Biochemist: The target is tubulin polymerization promoting protein from Clupeocephala, possibly a single domain of it: MLYFSLLTALEEAFRRFAIHGDTRATGKEMHGKNWSKLCKDCGVIDGKSITLTDVDIVFSKVKKKSARNITYDEFKTALAELARKKYKDKTGEERLRN

The starting design is a 69-residue minibinder: ELEEIIRELEKAFSDFEMSYAELKFIVKIFRRAFRTVKKANGGSGEAEELIELLEELEEALEKLEEEQQ

Predicted complex (target, then binder):
């Protein structure tokens, strides 16, 4: 089977990390502790532009108000927000619009 | 082939209109996440192949980012 799309692979990565080191996880959603661990282990928190506080705030922002976990869609939103934060002031003139 | 993959990545994040630099950041996170899971699970050929693909994708995005300067 060679039709393994990037989209399927990225969702699989999310699911595997969501259960990494947590025997109670189902893999459908990622707990805040796994999100924080992912950000630490993957170098999202670099001591410069993105801090642990930043990633905790983003997690709280994208999750449902009463949830302790995020879905894959919410995970993608969180990554997009962190990426924009990292490159927000990269070049002021290239933003085109807003 | 890498162009098609980049297009799929852009489609996956199309609601956010990500730049090449932002997409590279996201790909790096996924690559490192897989590497961490691979270490914990003792590694598989499938996981290693995906990590290599993500490495190639990251390099391609870096080149595209540099071309924007």
């Amino acid at each position: 089977m060679l039709y393994f799309s990037l989209l399927t692979a990225l969702e699989e990565a999310f699911r595997r990390f969501a259960i990494h080191g947590d025997t109670r996880a189902t893999g459908k959603e990622m707990h805040g502790k796994n999100w924080s661990k992912l950000c630490k282990d993957c170098g999202v928190i670099d001591g410069k532009s993105i801090t642990l506080t930043d990633v905790d705030i983003v997690f709280s922002k994208v999750k449902k108000k009463s949830a302790r976990n995020i879905t894959y869609d919410e995970f993608k939103t969180a990554l997009a927000e962190l990426a924009r934060k990292k490159y927000k002031d990269k070049t002021g003139e290239e933003r085109l619009r807003n | 082939e890498l162009e098609e993959i980049i297009r799929e990545l852009e489609k996956a994040f199309s609601d956010f209109e990500m730049s090449y630099a932002e997409l590279k950041f996201i790909v790096k996170i996924f690559r490192r996440a897989f590497r961490t899971v691979k270490k914990a699970n003792g590694g598989s050929g499938e996981a290693e192949e995906l990590i290599e693909l993500l490495e190639e994708l990251e390099e391609a995005l870096e080149k595209l980012e540099e071309e924007q300067q």

What does the site look like?

Structural biologist: All structures and binding outcomes here are computed, not measured. The site is mostly helical. Binder helix 2 lies along hydrophobic target residues including L10, F17, V44 and L79, helix 1 reaches target L6 and K76, and helix 3 touches target A9. The starting design is our first reference, and any variant that beats the reference replaces it.

Biochemist: Do I5Y and F30Y leave the target bound more firmly?

Structural biologist: Yes, more firmly in the prediction, so both are carried forward. Binder Y5 lies against target L6, as isoleucine does. Y30 keeps the phenylalanine's contacts with target L10, F75 and L79, and its hydroxyl adds a hydrogen bond to target Y72. That bond plausibly helps, though the substitutions are not tested separately.

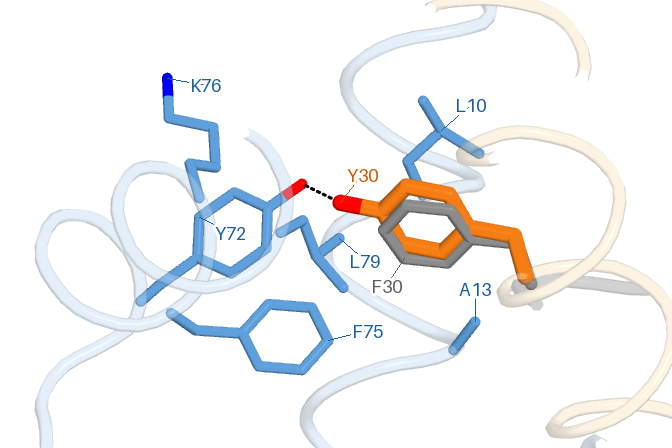
F30Y near target L10, Y72, F75 and L79, with the old side chain gray, the new one orange and target residues blue. Throughout, dashed lines are the polar contacts of just the one model drawn; the description keeps to bonds found in a majority of the models.

Biochemist: Do L9D and L53Y make a better or a worse binder?

Structural biologist: A far worse one, as modelled. Both leucines graze target L6. D9 has no steady contact, Y53 reaches target L2, and the binder shifts, with Y5 and E8 losing target L6. A charge in place of a helix's leucine may disturb the packing, but the bulkier tyrosine could also be responsible.

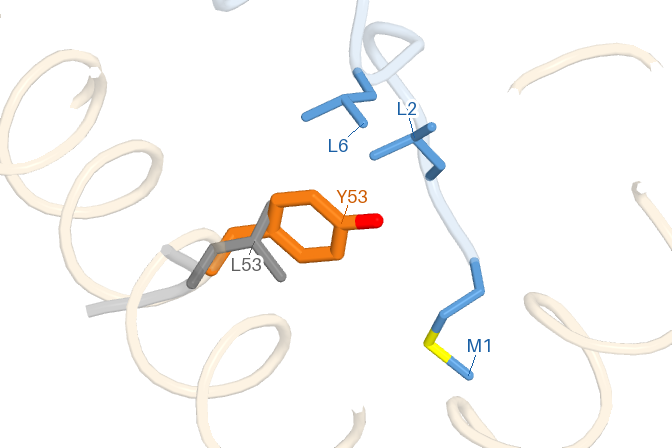
L53Y beside target M1, L2 and L6.

Biochemist: What is the verdict on F16R, F25P and R32K?

Structural biologist: Unfavourable; predicted binding goes down. R16 on the binder gains a salt bridge to target D73 but sits near the like-charged target K76. F25 covers target V44, L82, A83 and K86, whereas proline keeps only A83 and may strain helix 2. K32 loses the arginine's hydrogen bond to the backbone of target C42.

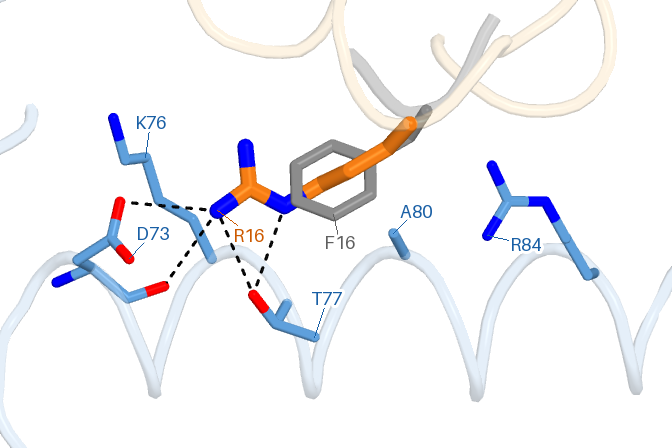
F16R among target D73, K76, T77, A80 and R84.

Biochemist: Would E8K and F16S be a step backward?

Structural biologist: No, the prediction is more like standing still, so the reference stays. K8 gives up the glutamate's hydrogen bond to the backbone of target L6. S16 loses the ring's contacts with target T77 and A80 and only brushes R84. Neither original side chain seems essential, although the contacts don't explain that tolerance.

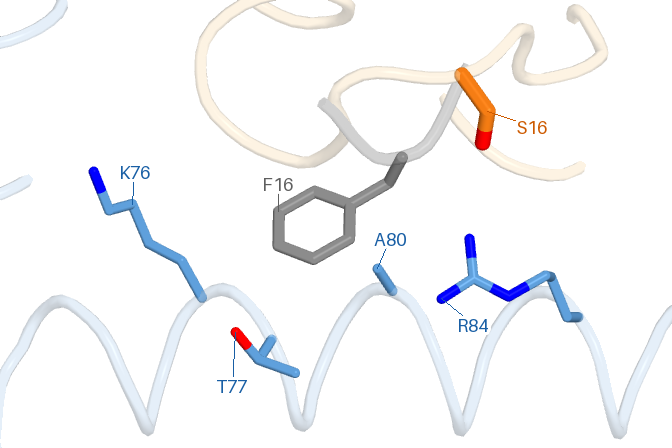
F16S near target K76, T77, A80 and R84.

Biochemist: With F25W and L50Y, is the target held more firmly?

Structural biologist: Yes, a firmer hold is predicted, and this becomes the reference. In helix 2, W25 keeps the phenylalanine's partners and adds target I50 and Y87. In helix 3, position 50 moves from target Y3 and A9 to F4, A9 and E12. The larger rings probably cover more nonpolar surface, though their shares are unknown.

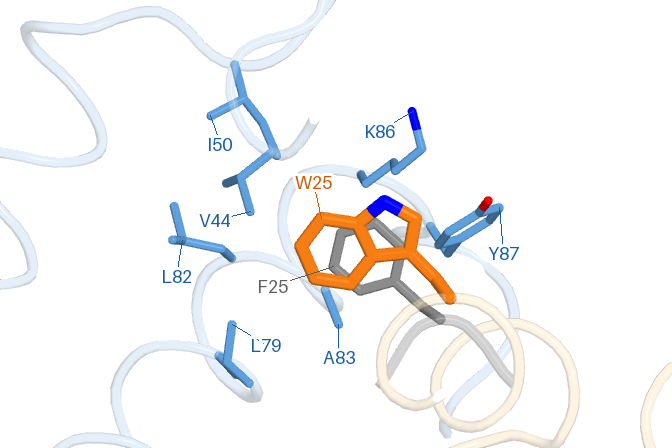
F25W against target V44, I50, L82, A83, K86 and Y87.

Biochemist: Is the binder better or worse with S19T and R32V?

Structural biologist: Worse, by the prediction. Loop position 19 has no steady target contact either way. V32 still touches target C42 but cannot donate a side-chain hydrogen bond to its backbone, and binder T36 loses target D41. The arginine's loss is the likelier cause.

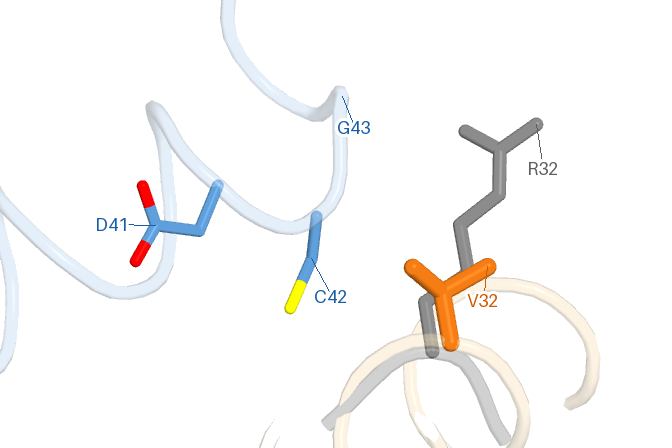
R32V beside target D41, C42 and G43.

Biochemist: How would you judge A12S, R32L and E49K?

Structural biologist: Unfavourably; modelled binding falls. Binder S12 keeps the backbone hydrogen bond to target K76 and adds another through its hydroxyl. However, K49 drops the glutamate's contact with target F4, and L32 loses the bond to target C42. Lysine, valine and leucine all forfeit that bond, which suggests it matters, though each comes with other substitutions.

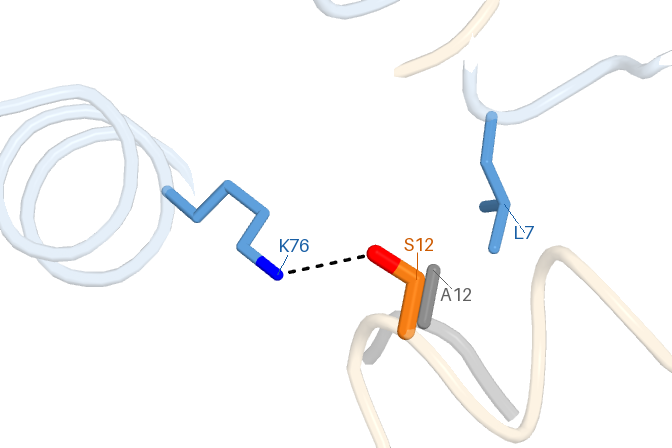
A12S near target L7 and K76.

Biochemist: Do E46S and L53F set the binder back?

Structural biologist: No, predicted binding holds level, and neither is kept. Position 46 only skims target R16 either way. F53 settles against target F4, L6 and A9, where leucine only grazes the first two, but binder Y5 and L57 lose L6. The gains and losses may cancel.

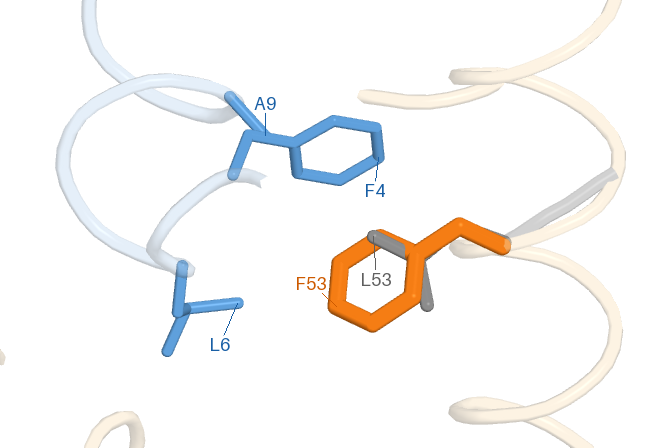
L53F beside target F4, L6 and A9.

Biochemist: Is the grip any firmer with F13R and F16H?

Structural biologist: No, it is predicted to be far weaker. Binder F13 rests against target K76, while arginine finds no steady partner, and A12 loses its backbone bond to that lysine. H16 bonds to target R84 through its backbone but leaves T77 and A80. Since serine is tolerated at 16, a positive charge at 13 is the stronger suspect.

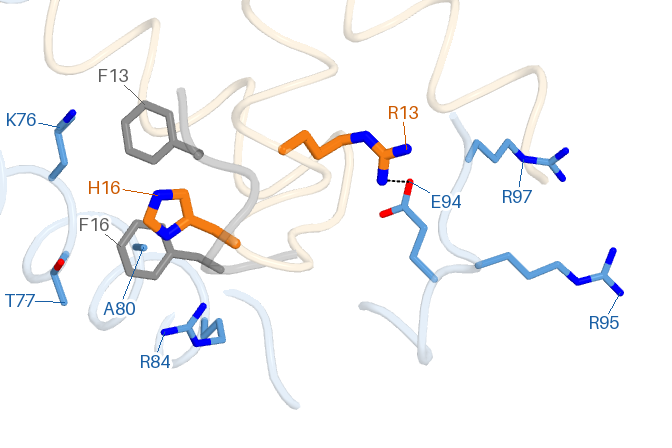
F16H and F13R with target K76, T77, A80 and R84.

Biochemist: Do A12V, Y20N and F34V give a better binder or a worse one?

Structural biologist: The computed result is much worse. Binder V12 touches target L7 and K76 but loses the backbone bond to K76. F34 spans target A9, E12, A13 and R16; valine reaches only A13. Position 20 has no steady contact either way. All three new residues are poorer helix formers, so the fold may also suffer.

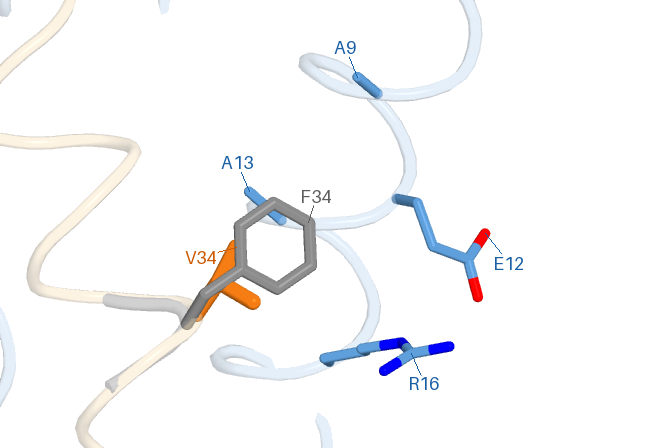
F34V facing target A9, E12, A13 and R16.

Biochemist: Your verdict on S19Y and Y50I?

Structural biologist: Unfavourable; binding is expected to drop. Y19 merely brushes target K90, where serine has no partner. Binder I50 retains target F4 and A9 but loses E12, and F34 loses target R16. This fits the idea that tyrosine's reach is useful at 50.

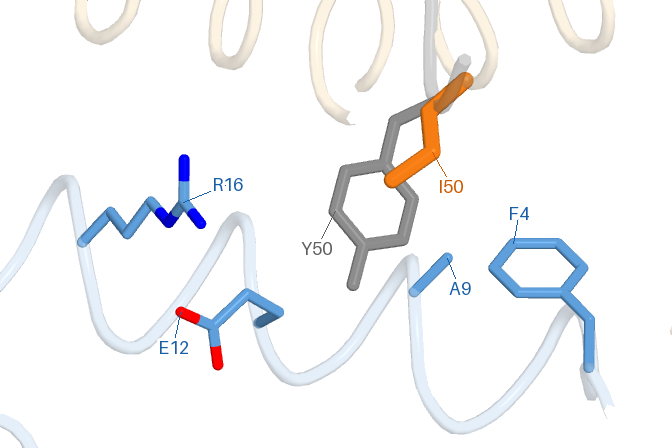
Y50I near target F4, A9, E12 and R16.

Biochemist: Would A12E, V37I and E67A be a backward step?

Structural biologist: No, a predicted step forward, and all three join the reference. Binder E12 keeps the backbone bond to target K76, and now also lies along that lysine and forms a salt bridge with it. I37 meets target R16, F17 and H20, as valine does, and position 67 stays clear of the target. The charge pair is the most evident gain, though it isn't isolated.

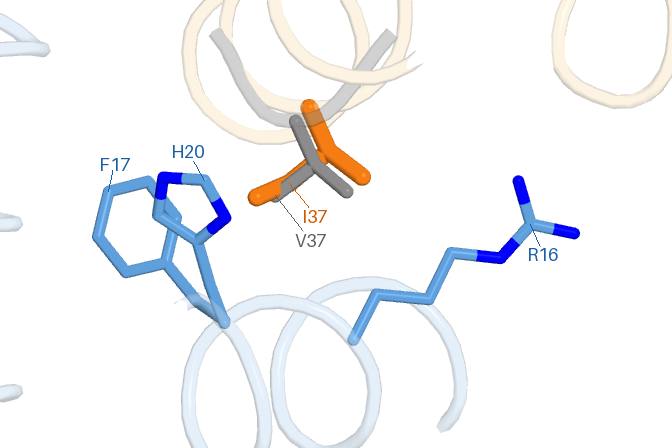
V37I against target R16, F17 and H20.

Biochemist: Do A40G and L53V tighten the hold?

Structural biologist: No, the modelled hold is far looser. G40 loses alanine's light touch on target H20, and glycine may weaken helix 2. L53 contacts target L2 and F4, but the shorter valine reaches only F4. Binder E12 also loses its backbone bond to target K76, hinting at a wider disturbance.

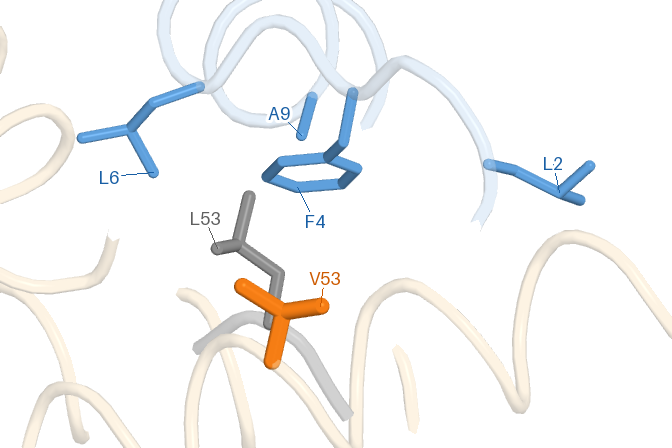
L53V beside target L2, F4, L6 and A9.

Biochemist: Better or worse with the loop substitutions E17G, M18L and G43E?

Structural biologist: Worse, as computed. Position 17 barely reaches target R84 either way, L18 adds R84 to methionine's contact with target A80, and E43 gains a salt bridge to target R16. Binder E12 loses its backbone bond to target K76, but the contacts otherwise leave the decline unexplained. Moving glycines may alter the loops' shapes.

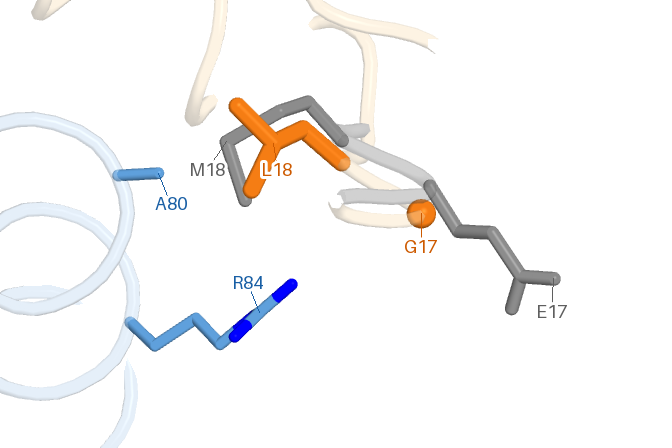
M18L and E17G near target A80 and R84.

Biochemist: How do E12Q and F34Y fare?

Structural biologist: Unfavourably; predicted binding declines. Y34 keeps the phenylalanine's contacts and adds hydrogen bonds to the backbone of target A9 and A13. Neutral Q12 still hydrogen-bonds to target K76, but gives up the salt bridge, the packing and the backbone bond. That supports a role for the charge, unless the new hydroxyl carries its own cost.

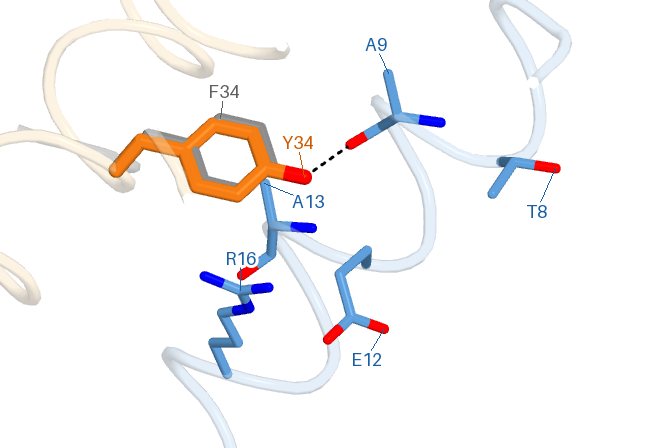
F34Y facing target A9, E12, A13 and R16.

Biochemist: Do E22Q and E46R lose ground?

Structural biologist: Yes, modelled binding worsens. Q22 touches target A83 and Y87 just as glutamate does. E46 lies near target R16, whereas R46 turns to target Y3. No contact loss accounts for this, but both substitutions remove negative charge from regions facing basic target residues.

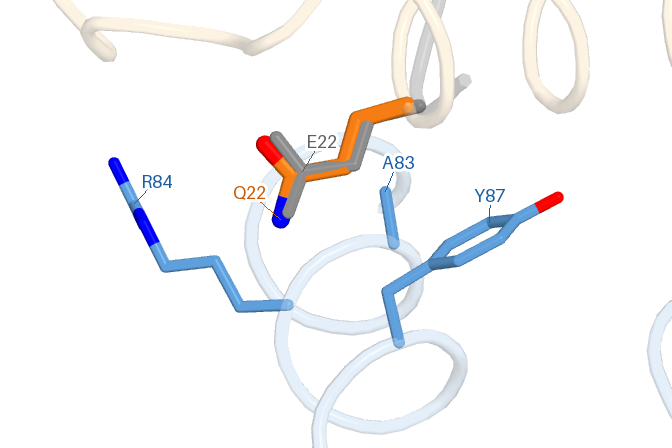
E22Q near target A83, R84 and Y87.

Biochemist: Do F34L, S44D and E49R bind the target more firmly?

Structural biologist: Yes, more firmly as predicted, making a new reference. L34 keeps only target A13 of the ring's partners, and R49 touches target F4 as glutamate does. D44, unlike serine, forms a salt bridge with target R16, and binder E46 gains one too. These may outweigh the lost packing. Valine at 34 also reaches only A13, so that loss alone is unlikely to explain its variant's steep fall.

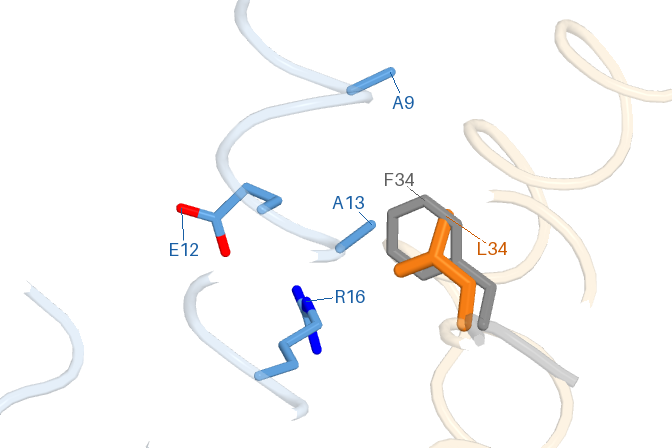
F34L facing target A9, E12, A13 and R16.

Biochemist: Do E17G, E22Q and W25F make it better or worse?

Structural biologist: Worse, in the prediction. G17 loses a faint contact with target R84, while Q22 adds a hydrogen bond to the backbone of target Y87. F25 no longer reaches target V44 and I50, consistent with tryptophan filling that patch better. Still, E17G and E22Q each appear in another weaker variant, so the cause is uncertain.

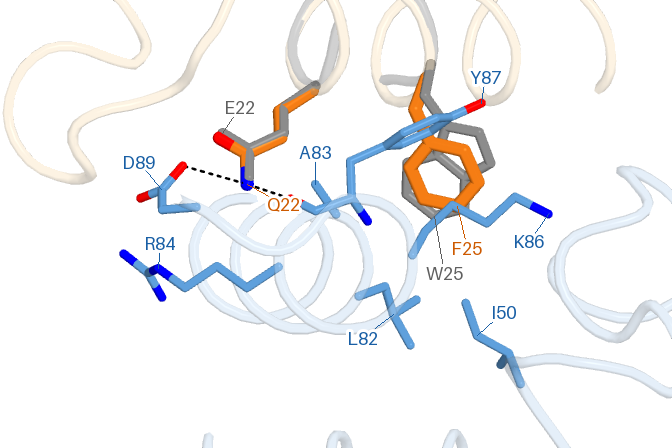
W25F and E22Q near target I50, L82, A83, K86 and Y87.

Biochemist: Which design is best overall?

Structural biologist: The one carrying I5Y, A12E, F25W, F30Y, F34L, V37I, S44D, E49R, L50Y and E67A. It is predicted to bind far better than the start, with a confidently modelled interface: ELEEYIRELEKEFSDFEMSYAELKWIVKIYRRALRTIKKANGGDGEAERYIELLEELEEALEKLEEAQQ

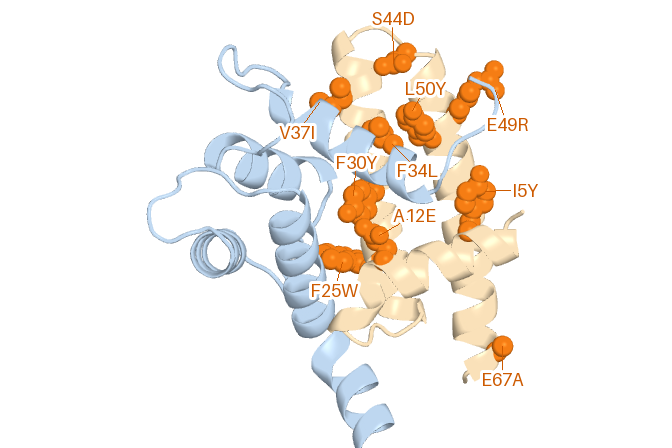
The final complex, with the target pale blue, the binder pale orange and side chains that differ from the start as orange spheres.

Biochemist: So what does this target want from a binder?

Structural biologist: Allowing that substitutions always come in groups, the predictions favour large aromatics on the nonpolar patches: binder W25 between target V44, I50 and Y87, Y30 against target L10 and L79 with a bond to Y72, and Y50 over target F4 and A9. They favour acids opposite the basic residues, with binder E12 at target K76 and D44 and E46 at target R16. Binder R32 is best kept for its bond to target C42, and F13 for its contact with target K76.

Binder position 16 can tolerate serine, 34 can take leucine, and 53 suits leucine or phenylalanine. The predictions discourage proline or glycine within helix 2, charges replacing binder L9 or F13, and smaller side chains at 25 or 50. They also show that an added hydrogen bond or salt bridge need not improve a variant as a whole.